# Reading the interface between a minibinder and Lin0147

A loop cysteine marks this site on the target, Lin0147, amid nonpolar helical patches and many lysines and arginines. The 66-residue minibinder has two helices joined by an acidic loop.

Target sequence: MSQKLYNMKFAAVYLALIAKVERKGGKAESVHQVTSWLTGYEVSDVLACLDRDVTYGDFFRQAPYYVPERIAITGKICGVRIEEIDDPLMQEIRRLDKLVDWLAKGKTSQQVLEKYEKHK

Starting binder: NRELVRQMLEAFLEFFNEFVAYNGDNAFEVDDDDDDDDDDAGTSPLTRFLLWGKDWLIYIIELAAQ

Predicted complex (target, then binder):
């Protein structure tokens, strides 16, 4: 089965993540900050991808540097344990989903990043 | 709009297929989860999927209403 998510435009999926956080009173900037932290893209590069025809899959395939601390991002998202996901690309996508889920639950980007940077 | 709505629905169905493949017969079993700081502990895998997935569905509805 083809991966529909991977072939969607980055902007389309990313704007849905922003909308989720904003519906709960959070800030789009927090989404950019956790995305930047996870993937090594600068925030300006994340924003530039919104204006391009980059697919969601290619955004994650082309990430400059996945931060080592991200392996501490575990547990369930979408009803599936992140640490048990076989597809490395989907695993990174679900890591971002987990970070966004914390923001939607009311954490600031600083709180989210401090959580994972302390779990050594 | 209509094509974006279709694409997002198709992605949601893939999320559901992944959920079903992972959970199988355990989808309805209420179980304690040992995830740190997860306030969804004590809910079934299906309930967790739906609580997470509702935001995708809300966004799809909002797009379709434009």

All structures and binding outcomes here are computed, not measured. Mutations always belong to the binder, and each mutant is compared with the parent, the best design so far, which stays unless a replacement is stated.

## 1. N17M/F19M/Y22W/I58Y

Problem: In the binder's helices, F19 touches target G79, Y22 meets target V80 and E84, I58 meets target R23, and N17 has no steady partner. Will N17M/F19M/Y22W/I58Y let the binder engage more strongly?

Solution: No, far less strongly, by prediction. No reliable pose emerges. Losing the tyrosine's hydrogen bond to target E84 may contribute.

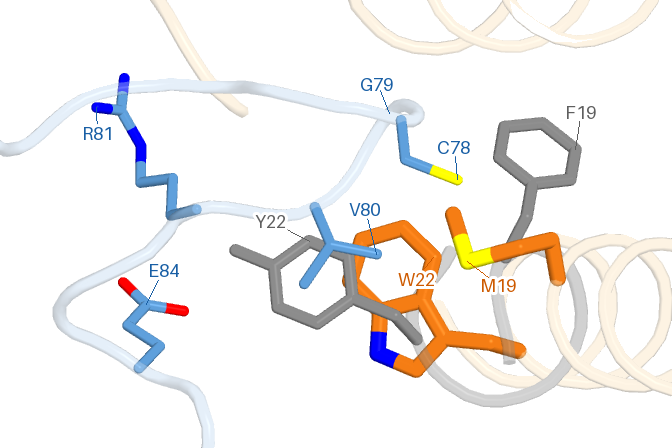
Y22W/F19M overlaid on the parent's pose near target G79, V80 and E84, with old side chains gray, new ones orange and target residues blue. In every panel, a dashed line is a polar contact in that particular model; only those that persist from model to model count as bonds in the text.

## 2. Y59L

Problem: Consider Y59L, where helix 2 rests against target L15, A16 and A19. Does it raise, lower or preserve binding?

Solution: It sharply lowers predicted binding, leaving the pose uncertain. Leucine may cover this alanine-rich surface less well than a broad ring.

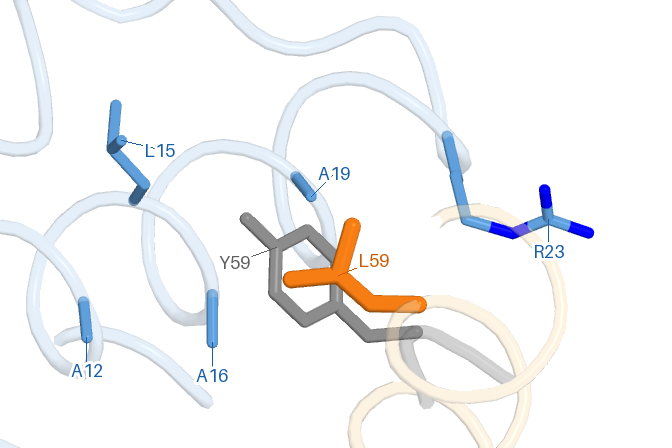
Y59L beside target L15, A16 and A19.

## 3. A11I/F15Y/D37M/Y59W

Problem: Binder A11 grazes the target's first helix, F15 touches target L5, D37 pairs with target K115, and Y59 covers target A16. What is A11I/F15Y/D37M/Y59W likely to do to binding?

Solution: Likely nothing much, the prediction says. I11 reaches target M8, A12 and V13, Y15 hydrogen-bonds to target D97, and W59 covers target A16, A19 and R23. Salt bridges lost from binder positions 18 and 37 may offset the gains.

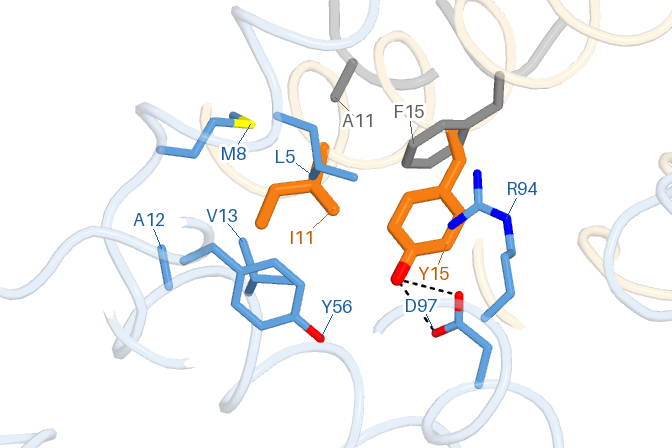
F15Y/A11I with target L5, M8 and D97.

## 4. E10D/E14F/D35L/Y59Q

Problem: Binder E10 and E14 touch target K4, loop residue D35 pairs with target R81, and Y59 covers target A16 and A19. How does E10D/E14F/D35L/Y59Q affect the bound state?

Solution: The modelled bound state is destabilised. D10 keeps its partner and F14 finds target L5 and M90, but L35 disengages and Q59 only brushes its patch. These losses probably outweigh the new packing.

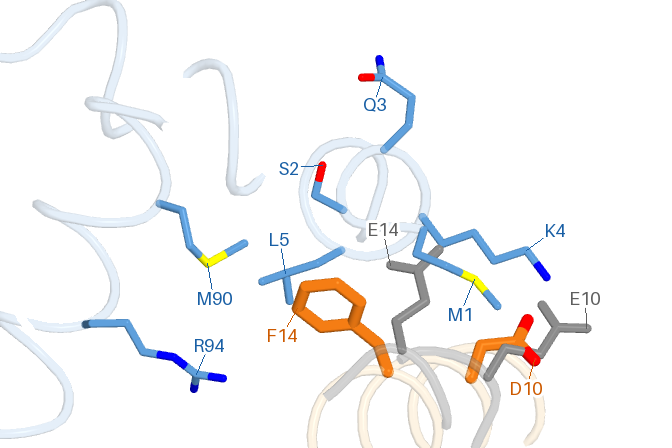
E14F/E10D near target K4, L5 and M90.

## 5. D35P/D37N/D39F/F49I

Problem: Binder loop residues D35, D37 and D39 pair with target R81, K115 and K105 respectively, while F49 in helix 2 touches target C78. Will D35P/D37N/D39F/F49I strengthen engagement?

Solution: No, much weaker engagement is predicted, with no dependable pose. Removing several acids plausibly spoils the match to this positive surface.

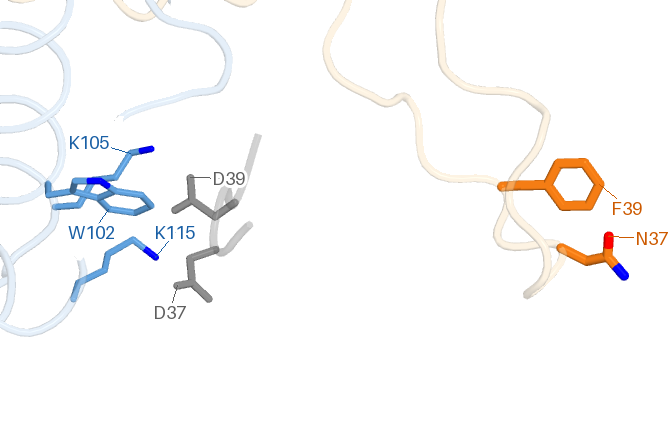
D37N/D39F overlaid on the parent's pose near target K105 and K115.

## 6. A11R/E14N/N17S/D36E

Problem: Consider A11R/E14N/N17S/D36E. Binder A11 and E14 lie by target K4, D36 grazes target K115, and N17 lacks a regular contact. Does binding rise, fall or hold?

Solution: Computed binding falls steeply, and the binder's placement is unresolved. An arginine near target K4 could bring both crowding and repulsion.

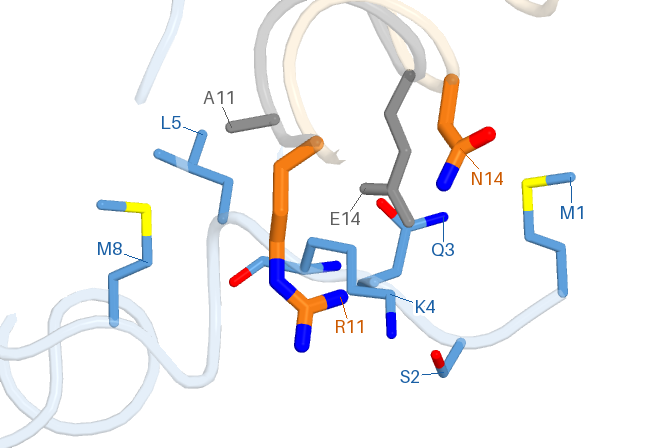
E14N/A11R overlaid on the parent's pose near target K4, L5 and M8.

## 7. E14G/E18Q/D37E/I58V

Problem: Binder E14 hydrogen-bonds to the target K4 backbone, E18 and D37 pair with target R94 and K115, and I58 touches target R23. What is E14G/E18Q/D37E/I58V likely to do?

Solution: Likely diminish binding greatly, and the predicted pose is unreliable. Glutamine cannot form a salt bridge and glycine may loosen helix 1, though neither effect is isolated.

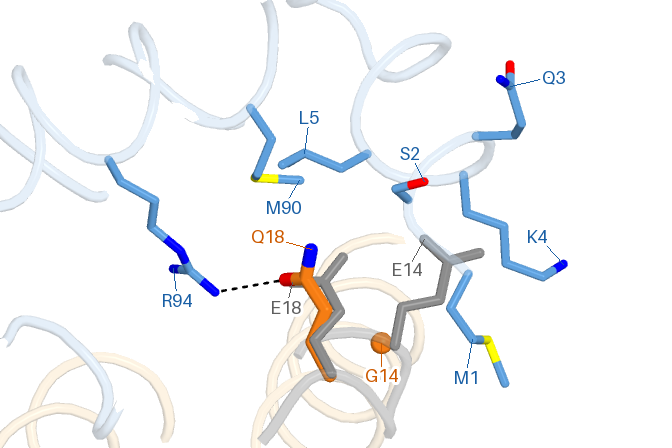
E18Q/E14G with target K4 and R94.

## 8. L4S/Y22E/D38Q/W52L

Problem: Binder L4 skims target M8, Y22 meets target E84, D38 pairs with target K98 and K105, and W52 lies against target I77 and C78. How would you characterise the impact of L4S/Y22E/D38Q/W52L?

Solution: The predicted complex is strongly destabilised and has no settled arrangement. E22 may repel target E84, and leucine may underfill the tryptophan's space.

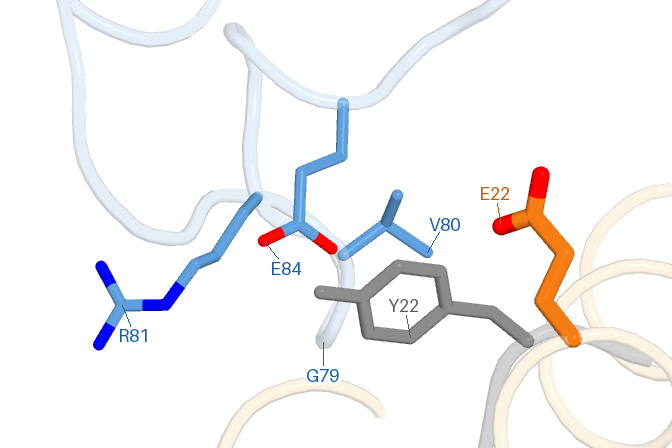
Y22E overlaid on the parent's pose near target V80 and E84.

## 9. R48Q

Problem: R48 in the binder's second helix leans on target K76. Will R48Q let the binder engage more strongly?

Solution: Yes, more strongly in the prediction, and this mutant becomes the parent. Q48 only grazes target K76 and G79, so the gain may come from removing a positive charge beside a lysine.

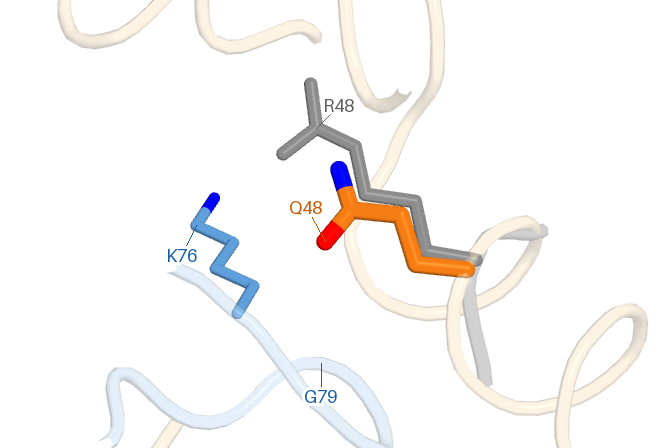
R48Q beside target K76 and G79.

## 10. M8L

Problem: Consider M8L in helix 1, where the binder's methionine touches the target's own M8. Does it raise, lower or preserve binding?

Solution: It greatly lowers computed binding. L8 still touches target M8, while the parent's salt bridge from loop residue D31 to target R81 disappears. The local contacts do not explain so large a drop.

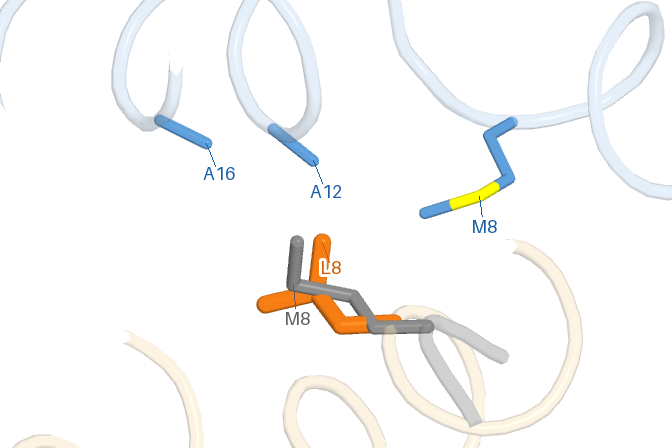
M8L with target M8, A12 and A16.

## 11. E14Y/D31W/D34Y/W52K

Problem: Binder E14 hydrogen-bonds near the target's N-terminus, D31 and D34 pair with target R81, and W52 contacts target I77, C78 and D97. What is E14Y/D31W/D34Y/W52K likely to do?

Solution: Likely diminish binding severely, with no trustworthy pose predicted. Shedding acids while trading tryptophan for lysine probably suits this basic site poorly.

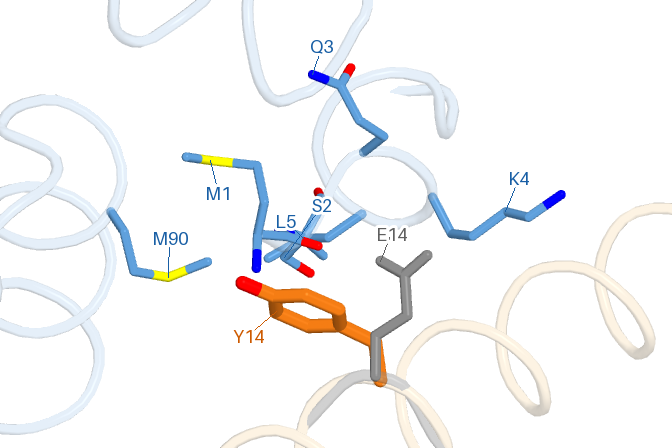
E14Y overlaid on the parent's pose near target S2, Q3 and K4.

## 12. E14L/Y22K/W52D/Y59F

Problem: Binder E14, Y22, W52 and Y59 touch target K4, E84, C78 and A16 respectively. How does E14L/Y22K/W52D/Y59F affect the bound state?

Solution: The computed bound state is heavily destabilised, its geometry uncertain. Replacing the rings at binder positions 22 and 52 with charges may remove important packing.

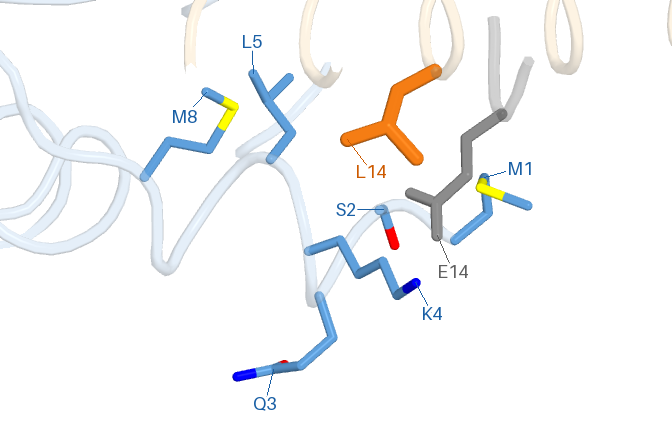
E14L near target S2, K4 and L5.

## 13. F15R

Problem: F15 in the binder's first helix sits against target L5 and R94. Will F15R strengthen engagement?

Solution: No, weaker engagement is predicted. R15 touches target C78 and forms a salt bridge with target D97, but lies close to the target's positive R94. That repulsion, with lost contacts to target L5 and K105, may outweigh the new pairing in this parent.

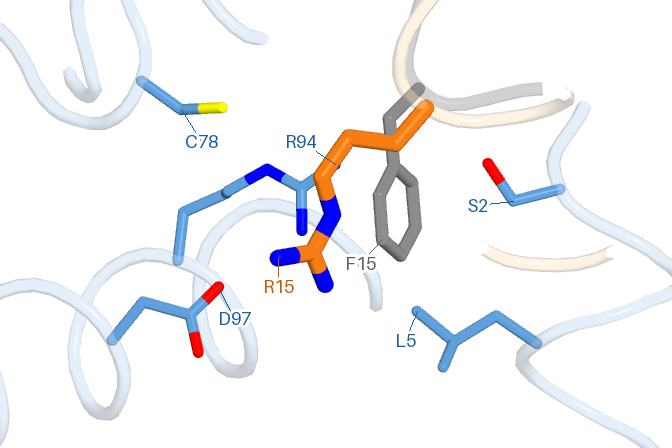
F15R among target C78, R94 and D97.

## 14. L4I/Q7V/E14D/E62N

Problem: Consider L4I/Q7V/E14D/E62N. Binder L4 and Q7 lie by target M8, E14 hydrogen-bonds to target S2, and E62 in helix 2 pairs with target R23. Does binding rise, fall or hold?

Solution: Predicted binding falls a long way, without a convincing pose. Losing the salt bridge to target R23 is one possible cause.

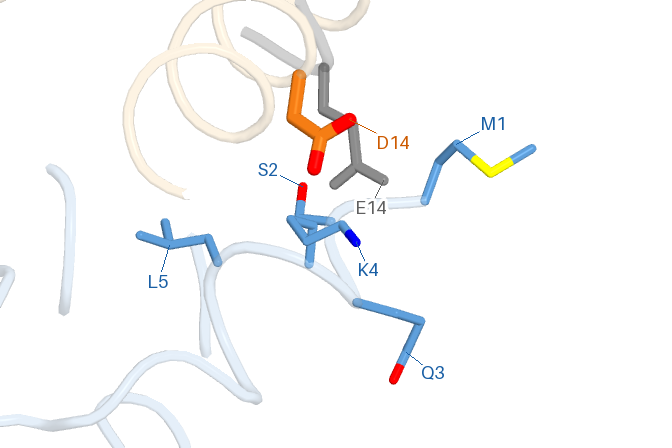
E14D beside target S2, Q3 and K4.

## 15. Q7M/F15W/F19D/F49H

Problem: Binder Q7, F15, F19 and F49 contact target M8, L5, G79 and C78 respectively. What is Q7M/F15W/F19D/F49H likely to do?

Solution: Likely diminish binding drastically, and the prediction cannot place the binder securely. Aspartate and histidine may be too polar to cover the target's cysteine loop.

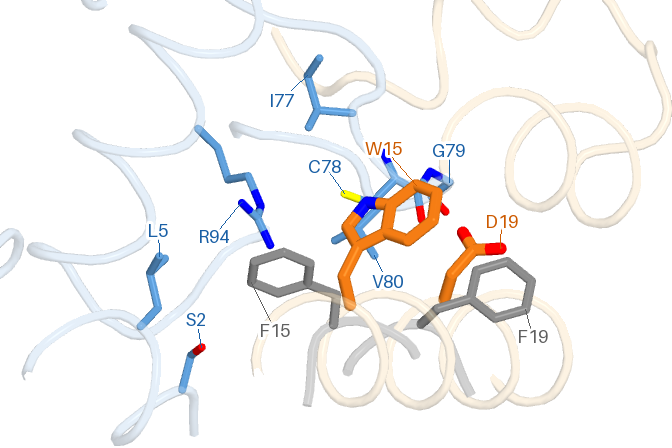
F15W/F19D overlaid on the parent's pose near target L5, C78 and G79.

## 16. E10V/A11G/D33T/D37E

Problem: Binder E10 and D37 pair with target K4 and K115, while A11 and D33 skim target L5 and R81. How would you characterise the impact of E10V/A11G/D33T/D37E?

Solution: The modelled complex is greatly destabilised, with no clear pose. A lost salt bridge to target K4 and a flexible glycine in helix 1 could both contribute.

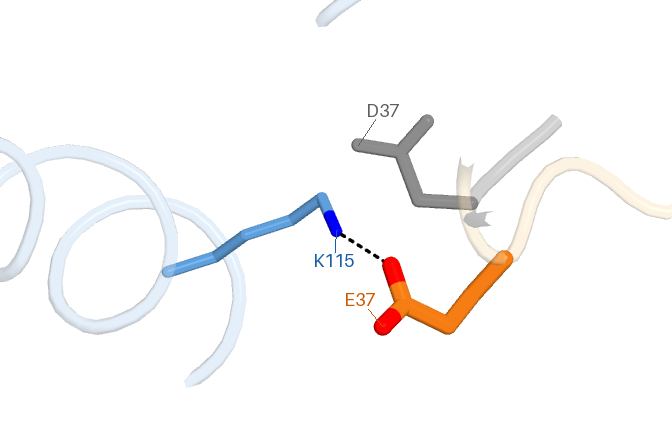
D37E with target K115.

## 17. M8L/A11V/F15R/D39P

Problem: Binder M8 touches target M8, A11 grazes the same target helix, F15 meets target L5 and R94, and D39 pairs with target K105. Will M8L/A11V/F15R/D39P strengthen engagement?

Solution: Yes, stronger engagement is predicted, making this the new parent. L8 and P39 still touch their partners, R15 pairs with target D97, and V11 fits against target K4, L5 and M8. Binder D35 and D37 gain salt bridges to target K115 and K107.

M8L and F15R were each unfavourable alone, so context matters. Valine may restore the packing on target L5 that F15R removes, but no mutant isolates this.

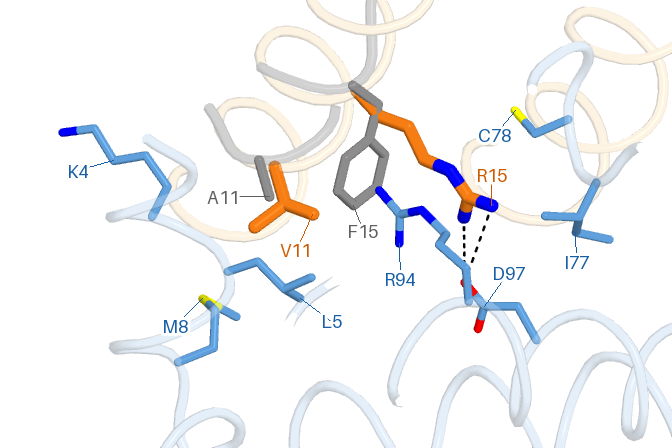
F15R/A11V with target L5, M8, R94 and D97.

## 18. E14D/F19M/E29V/W56E

Problem: Consider E14D/F19M/E29V/W56E. Binder E14 hydrogen-bonds to the target's N-terminal backbone, F19 touches target G79, W56 in helix 2 touches target A16, and loop residue E29 has no steady partner. Does binding rise, fall or hold?

Solution: Predicted binding rises, and these mutations are kept. M19 still meets target G79, D14 and E56 make only glancing contact, and V29 stays free. Binder W52 gains packing with target L17 and a backbone hydrogen bond to target K20, perhaps because helix 2 settles differently. No single mutation can take the credit.

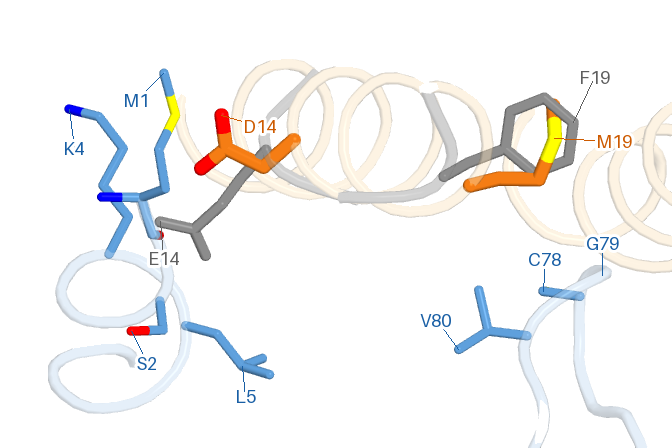
E14D/F19M near target K4, C78 and G79.

## What the predictions favour

The best design is mutant 18, carrying M8L/A11V/E14D/F15R/F19M/E29V/D39P/R48Q/W56E. It is predicted to bind far better than the start, with a confidently modelled interface.

Final binder: NRELVRQLLEVFLDRFNEMVAYNGDNAFVVDDDDDDDDPDAGTSPLTQFLLWGKDELIYIIELAAQ

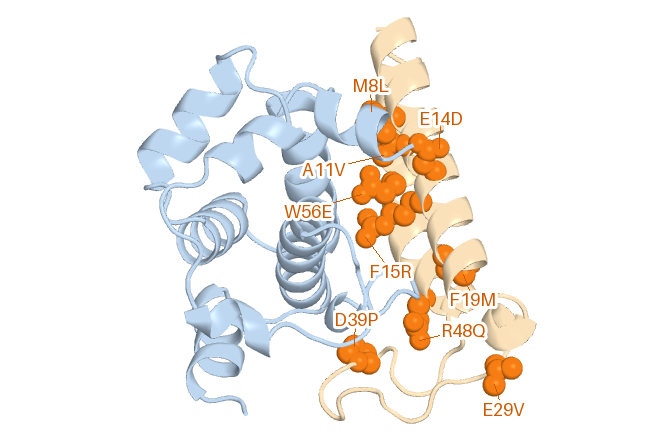
The final complex, with the target pale blue, the binder pale orange and side chains changed from the start as orange spheres.

The predictions favour nonpolar cover for the target's cysteine loop, from I77 to V80, supplied by binder M19, Y22, F49 and W52. Binder L8 and V11 together suit the target's first helix, and an aromatic residue at position 59 appears to suit target A16 and A19. Binder R15 can pair with target D97, but is favoured only alongside other mutations.

Around this core, the predictions favour acids. Binder E18 faces target R94, D55 and E62 face target K20, K24 and R23, and the loop aspartates meet further target lysines and R81. Neutral glutamine is preferred to arginine at binder position 48.

They argue against stripping several loop acids at once and against leucine at binder position 59. Charges at positions 22 and 52 also look best avoided, although that evidence comes only from combined mutations.